The surface covered by the binder was an exposed strand of a phosphoesterase from Fibrobacterota, together with the loop leading into that strand and a charged helical patch nearby. The binder was a 64-residue minibinder. All structures and outcomes described here were computed rather than measured.

Target sequence: MKIGIVSDTHRNIEYLRTVTDFLVNRQKIVALYHLGDDYDDVKELEELYLEIVQVPGIYDSRYKSGKLAAKALETILGLNILLVHSFEKDAVEDDIVRSDIILYGHTHHYEMRLEDGRLYMNPGHLKGPLEKNMPPTFGLLTIMDREVIATIYSMQFKPVQTLELLRSEGGLYKAT

Starting binder sequence: MKFRVEYKVIDGRDYYFLYAEDGNLLQYVRFDNGKLASIYWVSSESSWDYLALFLREVFYRRRR

The two are predicted to dock like this:
Amino acid sequence: MKIGIVSDTHRNIEYLRTVTDFLVNRQKIVALYHLGDDYDDVKELEELYLEIVQVPGIYDSRYKSGKLAAKALETILGLNILLVHSFEKDAVEDDIVRSDIILYGHTHHYEMRLEDGRLYMNPGHLKGPLEKNMPPTFGLLTIMDREVIATIYSMQFKPVQTLELLRSEGGLYKAT
Amino acid sequence: MKFRVEYKVIDGRDYYFLYAEDGNLLQYVRFDNGKLASIYWVSSESSWDYLALFLREVFYRRRR
Repeated sequence: MKIGIVSDTHRNIEYLRTVTDFLVNRQKIVALYHLGDDYDDVKELEELYLEIVQVPGIYDSRYKSGKLAAKALETILGLNILLVHSFEKDAVEDDIVRSDIILYGHTHHYEMRLEDGRLYMNPGHLKGPLEKNMPPTFGLLTIMDREVIATIYSMQFKPVQTLELLRSEGGLYKAT
Repeated sequence: MKFRVEYKVIDGRDYYFLYAEDGNLLQYVRFDNGKLASIYWVSSESSWDYLALFLREVFYRRRR
């Protein structure tokens, strides 16, 4: 089961469409997770009939007024996947300890690390060709019964970072 | 604390909504193919205690 992960698209619909076409047509994703900034950018994808799960950015008026859910937990093949825009502002300790995978954005800096059996993943931004000294990137999760493969891709559709993880009772561990 | 649980079908999927006594939406959940698939928190504050009570009521209703 493959899930596309994008964040911080900031009205760059061209980048969002380009990345989404790759994710749908080449990677065959079953869903796209959009981690905010901007929540409404995925409206340009309605014609694809793609399953989309999303959370707003912290400056969205609907986040501030409590009209949109600030965080979500998705369960895929027994894995708990937390979606937040700002890890610092939206994820509390109880969320973290109950999650196998934490997806976040806000910083515009991609990150992928494994700590205490838990995968932390920021797909980076799709705002423009360079933002906060970072080129645009996006993520892919491949979830199987016994393993998880997490990849950060460049806009040239080349892996920038890959983690192959095994699933166990204690969480996610690196494959040898 | 008293709360209210409402059921709706949205786009062919079962949703349950947890409202506080004052009417504020706190959490909601979606079921896909009879299984709990998604949990949403409307506020930034996490309340796993409310979720446990919420899901107890939801699963009670689903067992008819």

In the starting model, the binder's fourth strand paired with the target strand, backbone to backbone, from target Ala70 to Thr75. The binder's next loop lay against the target loop, and its helix reached the charged patch. Each mutant was made from, and compared with, the best design so far, called the reference. All mutations were in the binder.

## Mutant 1: S38G

S38G was predicted to improve binding greatly. Ser38, on the fourth strand, had hydrogen-bonded to target Glu74. Glycine only grazed target Leu73 and Glu74, but binder Tyr40 gained a hydrogen bond to that glutamate. Removing the side chain may have let the strands settle together more comfortably. This mutant became the reference.

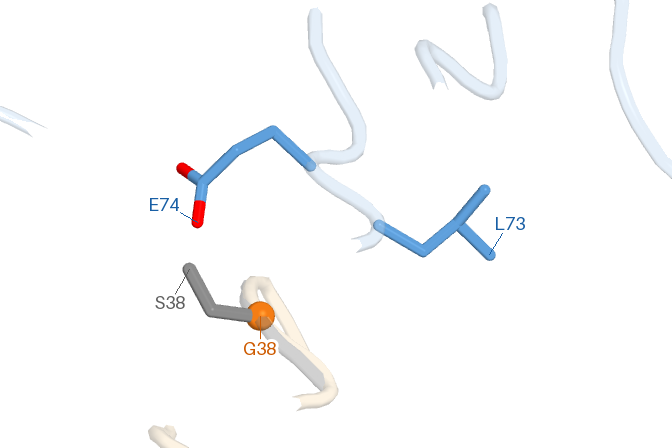
S38G beside target Leu73 and Glu74, with the old side chain gray, the new one orange and target residues blue, as in all close-ups. Dashes in these pictures mark polar contacts in a single prediction; the text goes by what most predictions agree on, which may be fewer bonds.

## Mutant 2: R30P and L36V

In the predictions, R30P with L36V appeared to compromise binding severely, leaving no reliable bound arrangement. Arg30, on the third strand, had formed a salt bridge with target Glu74, while Leu36, on the fourth, had brushed target Thr75. Proline removes the charge and tends to disrupt strands, although neither mutation was tested alone.

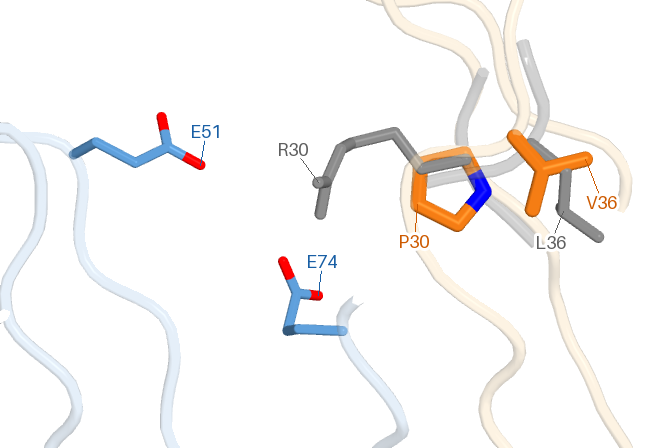
R30P and L36V laid onto the reference pose, with target Glu51 and Glu74.

## Mutant 3: F17Y and S46A

F17Y with S46A registered as a predicted affinity gain. Neither position, in the second strand and a loop respectively, held a steady target contact before or after. Elsewhere, binder Val42 gained packing against target Lys67, and binder Tyr28 lost its contact with target Ala69. These shifts did not clearly explain the gain or single out either mutation. Both were carried forward.

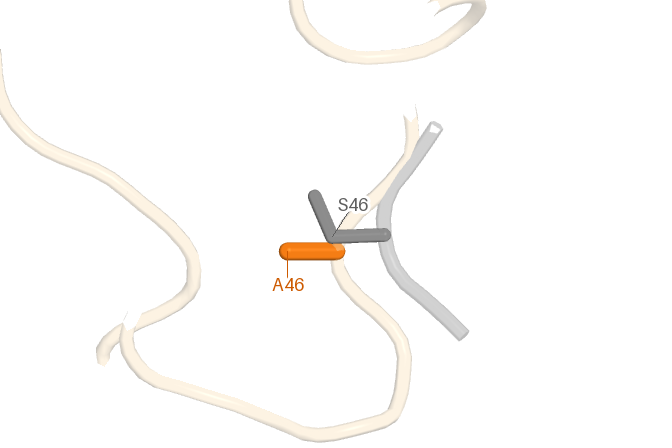
S46A, with no target residue near enough to draw.

## Mutant 4: G38K

The G38K mutant was judged a much poorer binder by computation and could not be placed confidently on the target. Gly38 had rested lightly against target Leu73 and Glu74. A lysine might seem a natural partner for that glutamate, but there was probably no room for its long side chain.

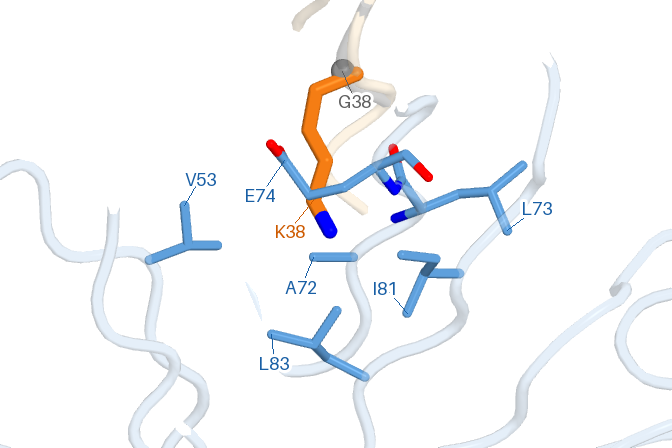
G38K laid onto the reference pose, with target Val53, Ala72, Leu73, Glu74, Ile81 and Leu83.

## Mutant 5: Y50V

Y50V was computed to stabilize binding. Neither tyrosine nor valine at this helix position touched the target consistently, so the contacts offered no explanation; an effect on the binder's own packing was one possibility. The reference now carried S38G, F17Y, S46A and Y50V.

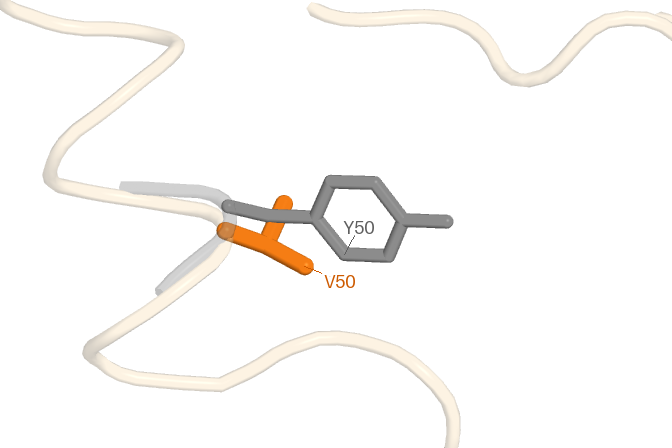
Y50V, with no target residue near enough to draw.

## Mutant 6: W41Q and V42E

W41Q with V42E was predicted to weaken binding sharply, and no dependable complex emerged. On the fourth strand, Trp41 had made backbone hydrogen bonds to target Ala70 and Lys71 and lain against target Lys71, Ala72 and Leu73. Binder Val42 had nestled into the target loop from Gly66 to Ala69. Polar replacements probably suited this packing poorly, though their effects could not be separated.

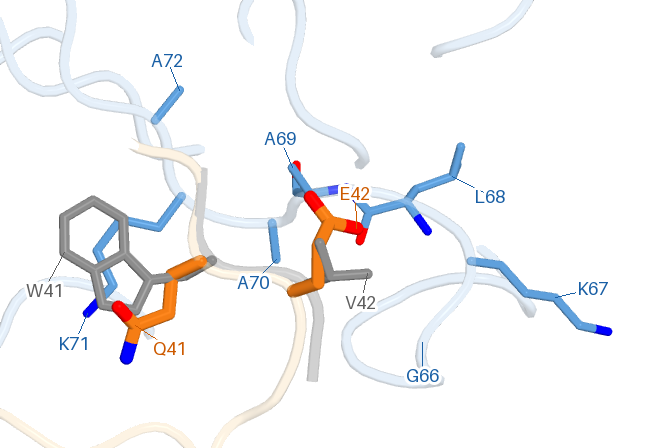
W41Q and V42E laid onto the reference pose, with target Gly66 through Ala72.

## Mutant 7: W48D

As modelled, W48D appeared to undermine binding badly, with the binder's placement left uncertain. Trp48, on the helix, had rested against target Asp94, Asp95 and Arg98 and hydrogen-bonded to Asp95. Aspartate lacks both the broad ring and its hydrogen-bond donor, and its charge was probably repelled by the target aspartates.

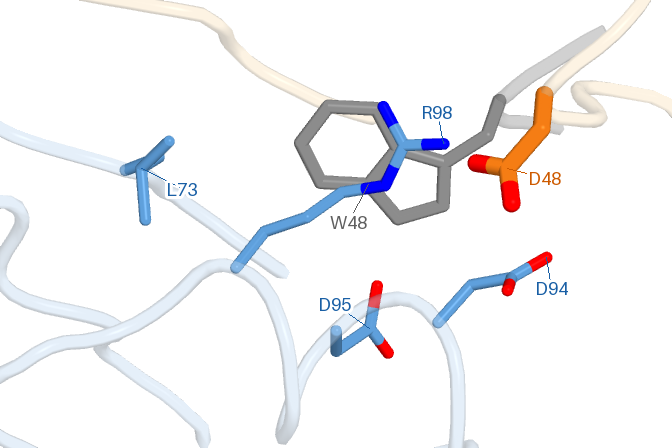
W48D laid onto the reference pose, with target Leu73, Asp94, Asp95 and Arg98.

## Mutant 8: S44E and W48D

S44E with W48D signalled a large loss of predicted affinity, again without a trustworthy complex. Loop residue Ser44 had leaned on target Lys64, and binder Trp48 on the charged patch. W48D alone had been enough for such a loss, so this showed only that S44E did not rescue it.

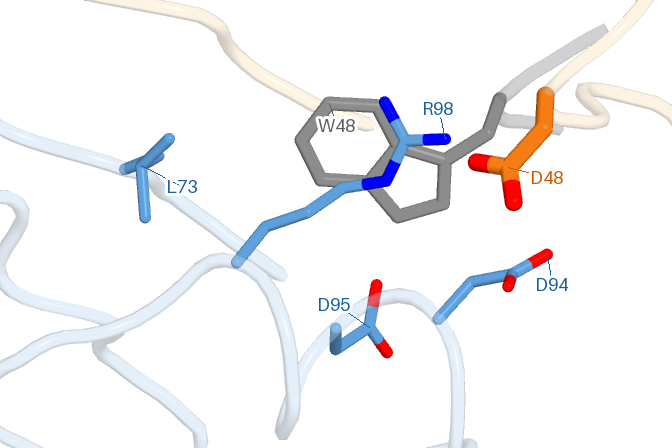
W48D in the double mutant, laid onto the reference pose, with target Leu73, Asp94, Asp95 and Arg98.

## Mutant 9: Y40K

The computed verdict on Y40K was a severely impaired binder with no well-defined position on the target. Tyr40, on the fourth strand, had covered target Ala69 and Ala72 and hydrogen-bonded to Glu74. Lysine could in principle pair with the glutamate, but a flexible chain was probably a poor substitute for a flat ring over the alanines.

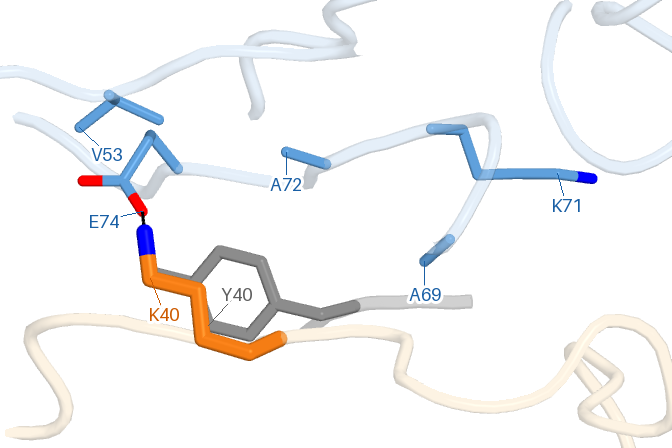
Y40K with target Val53, Ala69, Lys71, Ala72 and Glu74.

## Mutant 10: A37K and G38H

A37K with G38H was modelled as strongly destabilizing for binding, and the complex could not be predicted reliably. Ala37 had paired through its backbone with target Thr75, next to the slight contacts of binder Gly38. Crowding by histidine would fit the G38K result, but the lysine at position 37 may also have contributed.

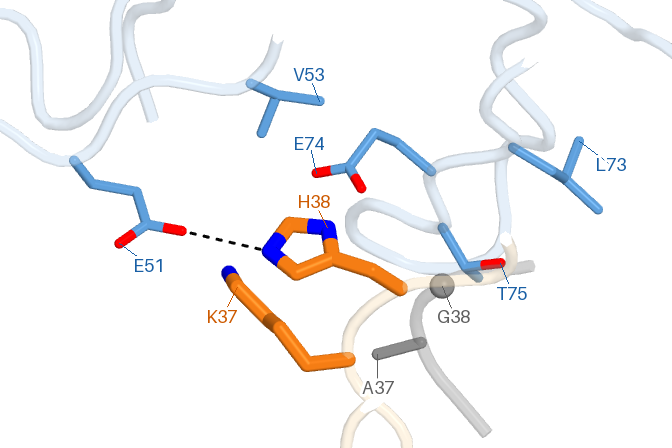
A37K and G38H with target Glu51, Val53, Leu73, Glu74 and Thr75.

## Mutant 11: W48N

W48N greatly weakened predicted binding. Asparagine kept a hydrogen bond to target Asp95 but lost the packing against target Asp94, Asp95 and Arg98. Binder Tyr40 also slipped off target Ala69, and binder Val42 off target Lys67 and Leu68. Since a neutral replacement also fared badly, losing the ring probably mattered in W48D too.

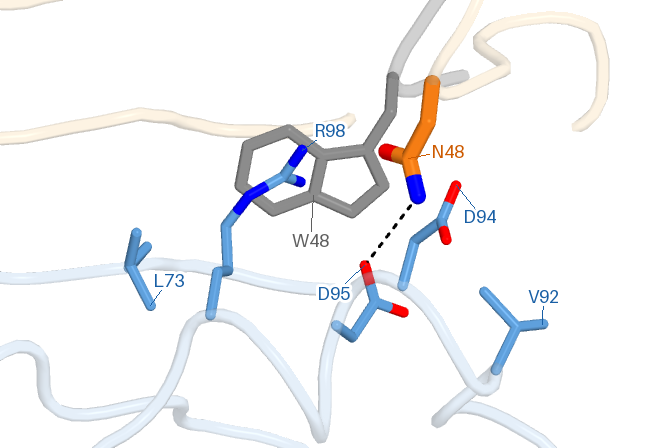
W48N with target Leu73, Val92, Asp94, Asp95 and Arg98.

## Mutant 12: W41Y

In the calculations, W41Y appeared to compromise binding heavily. Tyrosine preserved the backbone hydrogen bonds and the packing against target Lys71, but no longer covered target Ala72 or Leu73. Although binder Trp48 picked up that leucine, binder Tyr40, Val42 and Ser44 lost packing with target Ala69, Lys67 and Lys64, respectively. The site seemed to need tryptophan's larger ring system.

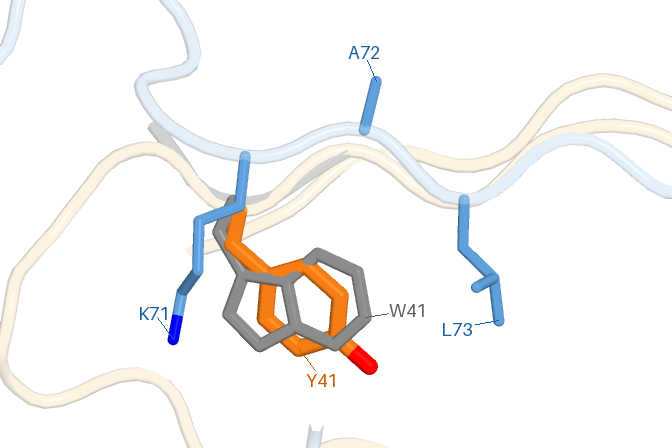
W41Y with target Lys71, Ala72 and Leu73.

## Mutant 13: A37R and Y40N

A37R with Y40N was flagged for a large predicted affinity loss. Arg37 kept the backbone bond to target Thr75, whereas Asn40 retained target Ala69 but lost Ala72 and the bond to Glu74. Binder Trp41 and Val42 also shed packing, and binder Asp32 came near the like-charged target Glu51. Loss of the tyrosine was a plausible cause, given Y40K, but was not isolated here.

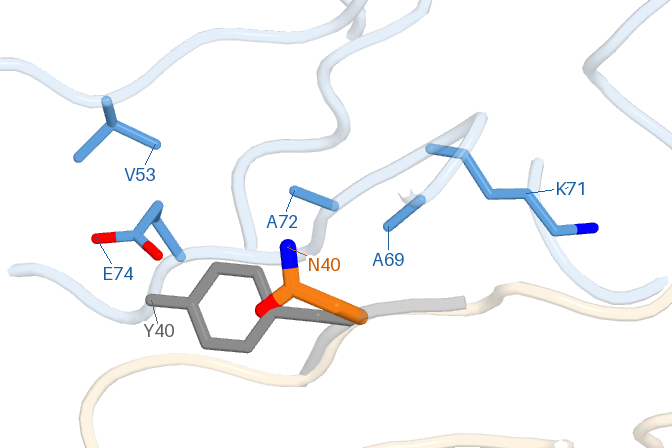
Y40N with target Val53, Ala69, Lys71, Ala72 and Glu74.

## Mutant 14: G38Y

G38Y was rated a far weaker binder in the predictions, which gave no convincing complex. Like lysine and histidine before it, tyrosine added bulk where glycine had just skimmed target Leu73 and Glu74. Similar outcomes from such different chemistries suggested a shortage of space.

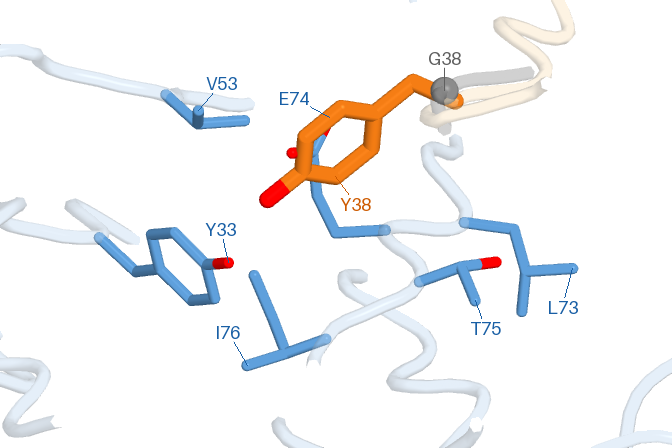
G38Y laid onto the reference pose, with target Tyr33, Val53, Leu73, Glu74, Thr75 and Ile76.

## Mutant 15: L25F

L25F was computed to destabilize binding. Leu25, in a loop, had lightly touched target Gly66, whereas phenylalanine made no lasting contact. Binder Val42 lost packing against target Lys67 and Leu68, and binder Ser44 against target Lys64. The larger ring may have nudged the binder away from the target loop.

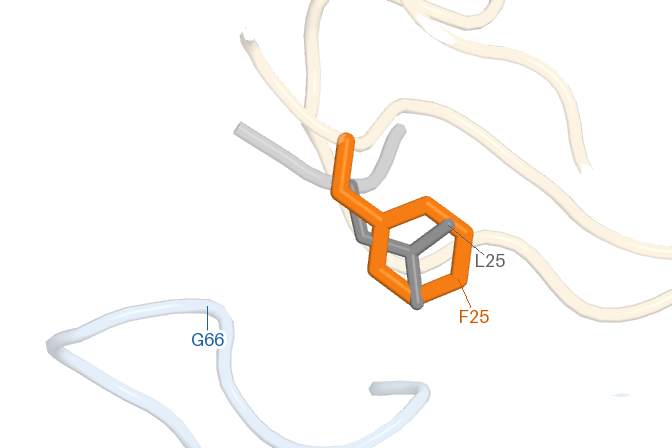
L25F with target Gly66.

## Mutant 16: L25I

L25I had essentially no effect on predicted binding. Isoleucine grazed target Gly66 just as leucine had, suggesting that an aliphatic side chain of the same size fitted where phenylalanine had not. The reference kept Leu25.

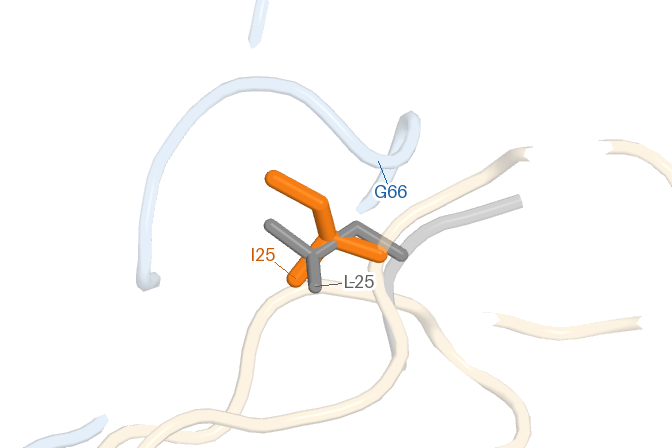
L25I with target Gly66.

## Mutant 17: L36K

According to the models, L36K appeared to harm binding greatly. Lysine brushed target Thr75 much as leucine had, so the direct contact did not explain the loss. Farther along, binder Trp41 lost target Ala72, and binder Val42 lost target Lys67 and Leu68. Leucine may have supported the fourth strand through hydrophobic packing within the binder.

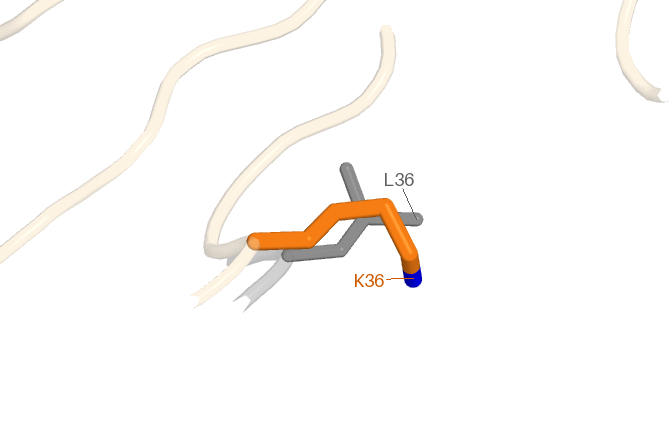
L36K, with no target residue near enough to draw.

## Mutant 18: V42Q

V42Q showed a steep drop in predicted affinity. Valine had fitted against target Gly66 through Ala69. Glutamine hydrogen-bonded to the backbone of target Gly66 but packed only against Leu68, while binder Tyr40 and Ser44 lost target Ala69 and Lys64, respectively. The new bond apparently could not repay the loss of a compact nonpolar fit.

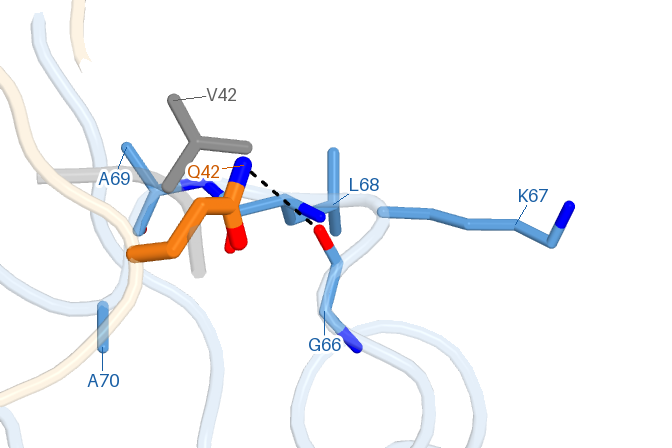
V42Q with target Gly66 through Ala70.

## Mutant 19: S44E

The S44E mutant was predicted to be a roughly equivalent binder. Glutamate replaced serine's packing against target Lys64 with a salt bridge. Such pairs often bring little at a surface, where water competes for both charges, and that may have applied here. The result also pointed to W48D as the problem in the earlier double mutant. The reference kept Ser44.

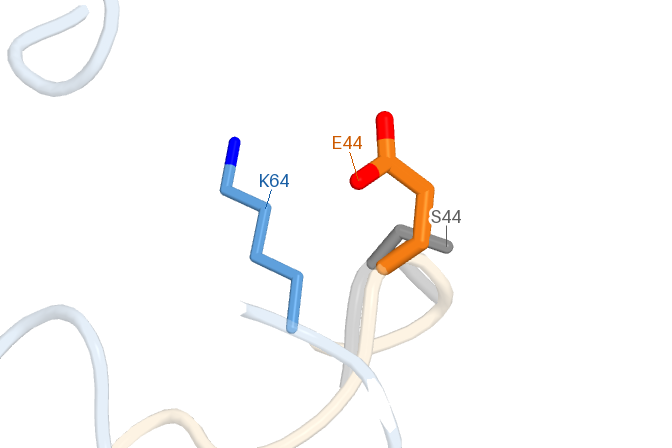
S44E with target Lys64.

## What this target wanted from a binder

The best design overall was mutant 5, which carried S38G, F17Y, S46A and Y50V and ranked far above the start in predicted binding.

Final binder sequence: MKFRVEYKVIDGRDYYYLYAEDGNLLQYVRFDNGKLAGIYWVSSEASWDVLALFLREVFYRRRR

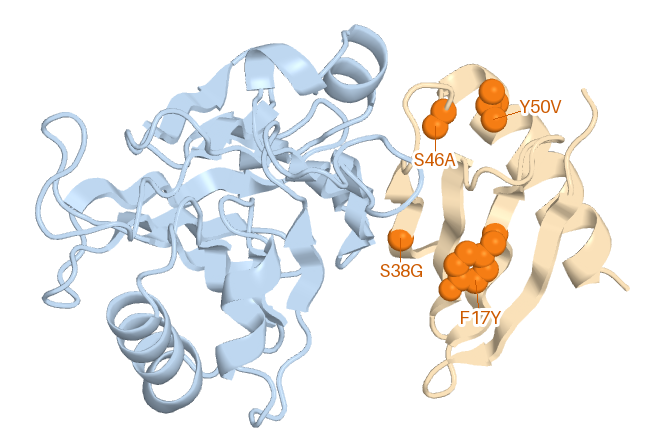
The whole final complex, with the target pale blue, the binder pale orange and side chains that differ from the start as orange spheres.

The predictions favored a binder strand whose Ala37, Ile39 and Trp41 paired with the target backbone, with glycine at position 38 where space seemed tight. They favored tyrosine at binder position 40, covering target Ala69 and Ala72 while bonding to Glu74; tryptophan at binder position 41, spanning target Lys71 to Leu73; compact, nonpolar valine at binder position 42 against the target loop; and tryptophan at binder position 48 across target Asp94, Asp95 and Arg98. Binder Arg13 and Arg30 formed salt bridges with target Glu51 and Glu74, respectively, though their individual worth was untested.

Around this core, the predictions preferred leucine at binder position 36 and accepted leucine or isoleucine at 25 and serine or glutamate at 44. They also favored binder Val50 and the Tyr17 and Ala46 pair, for reasons the contacts left unclear. They disfavored bulk at binder position 38, phenylalanine at 25, lysine at 36, and smaller or more polar replacements for the interface aromatics and Val42, even when the replacement offered a hydrogen bond.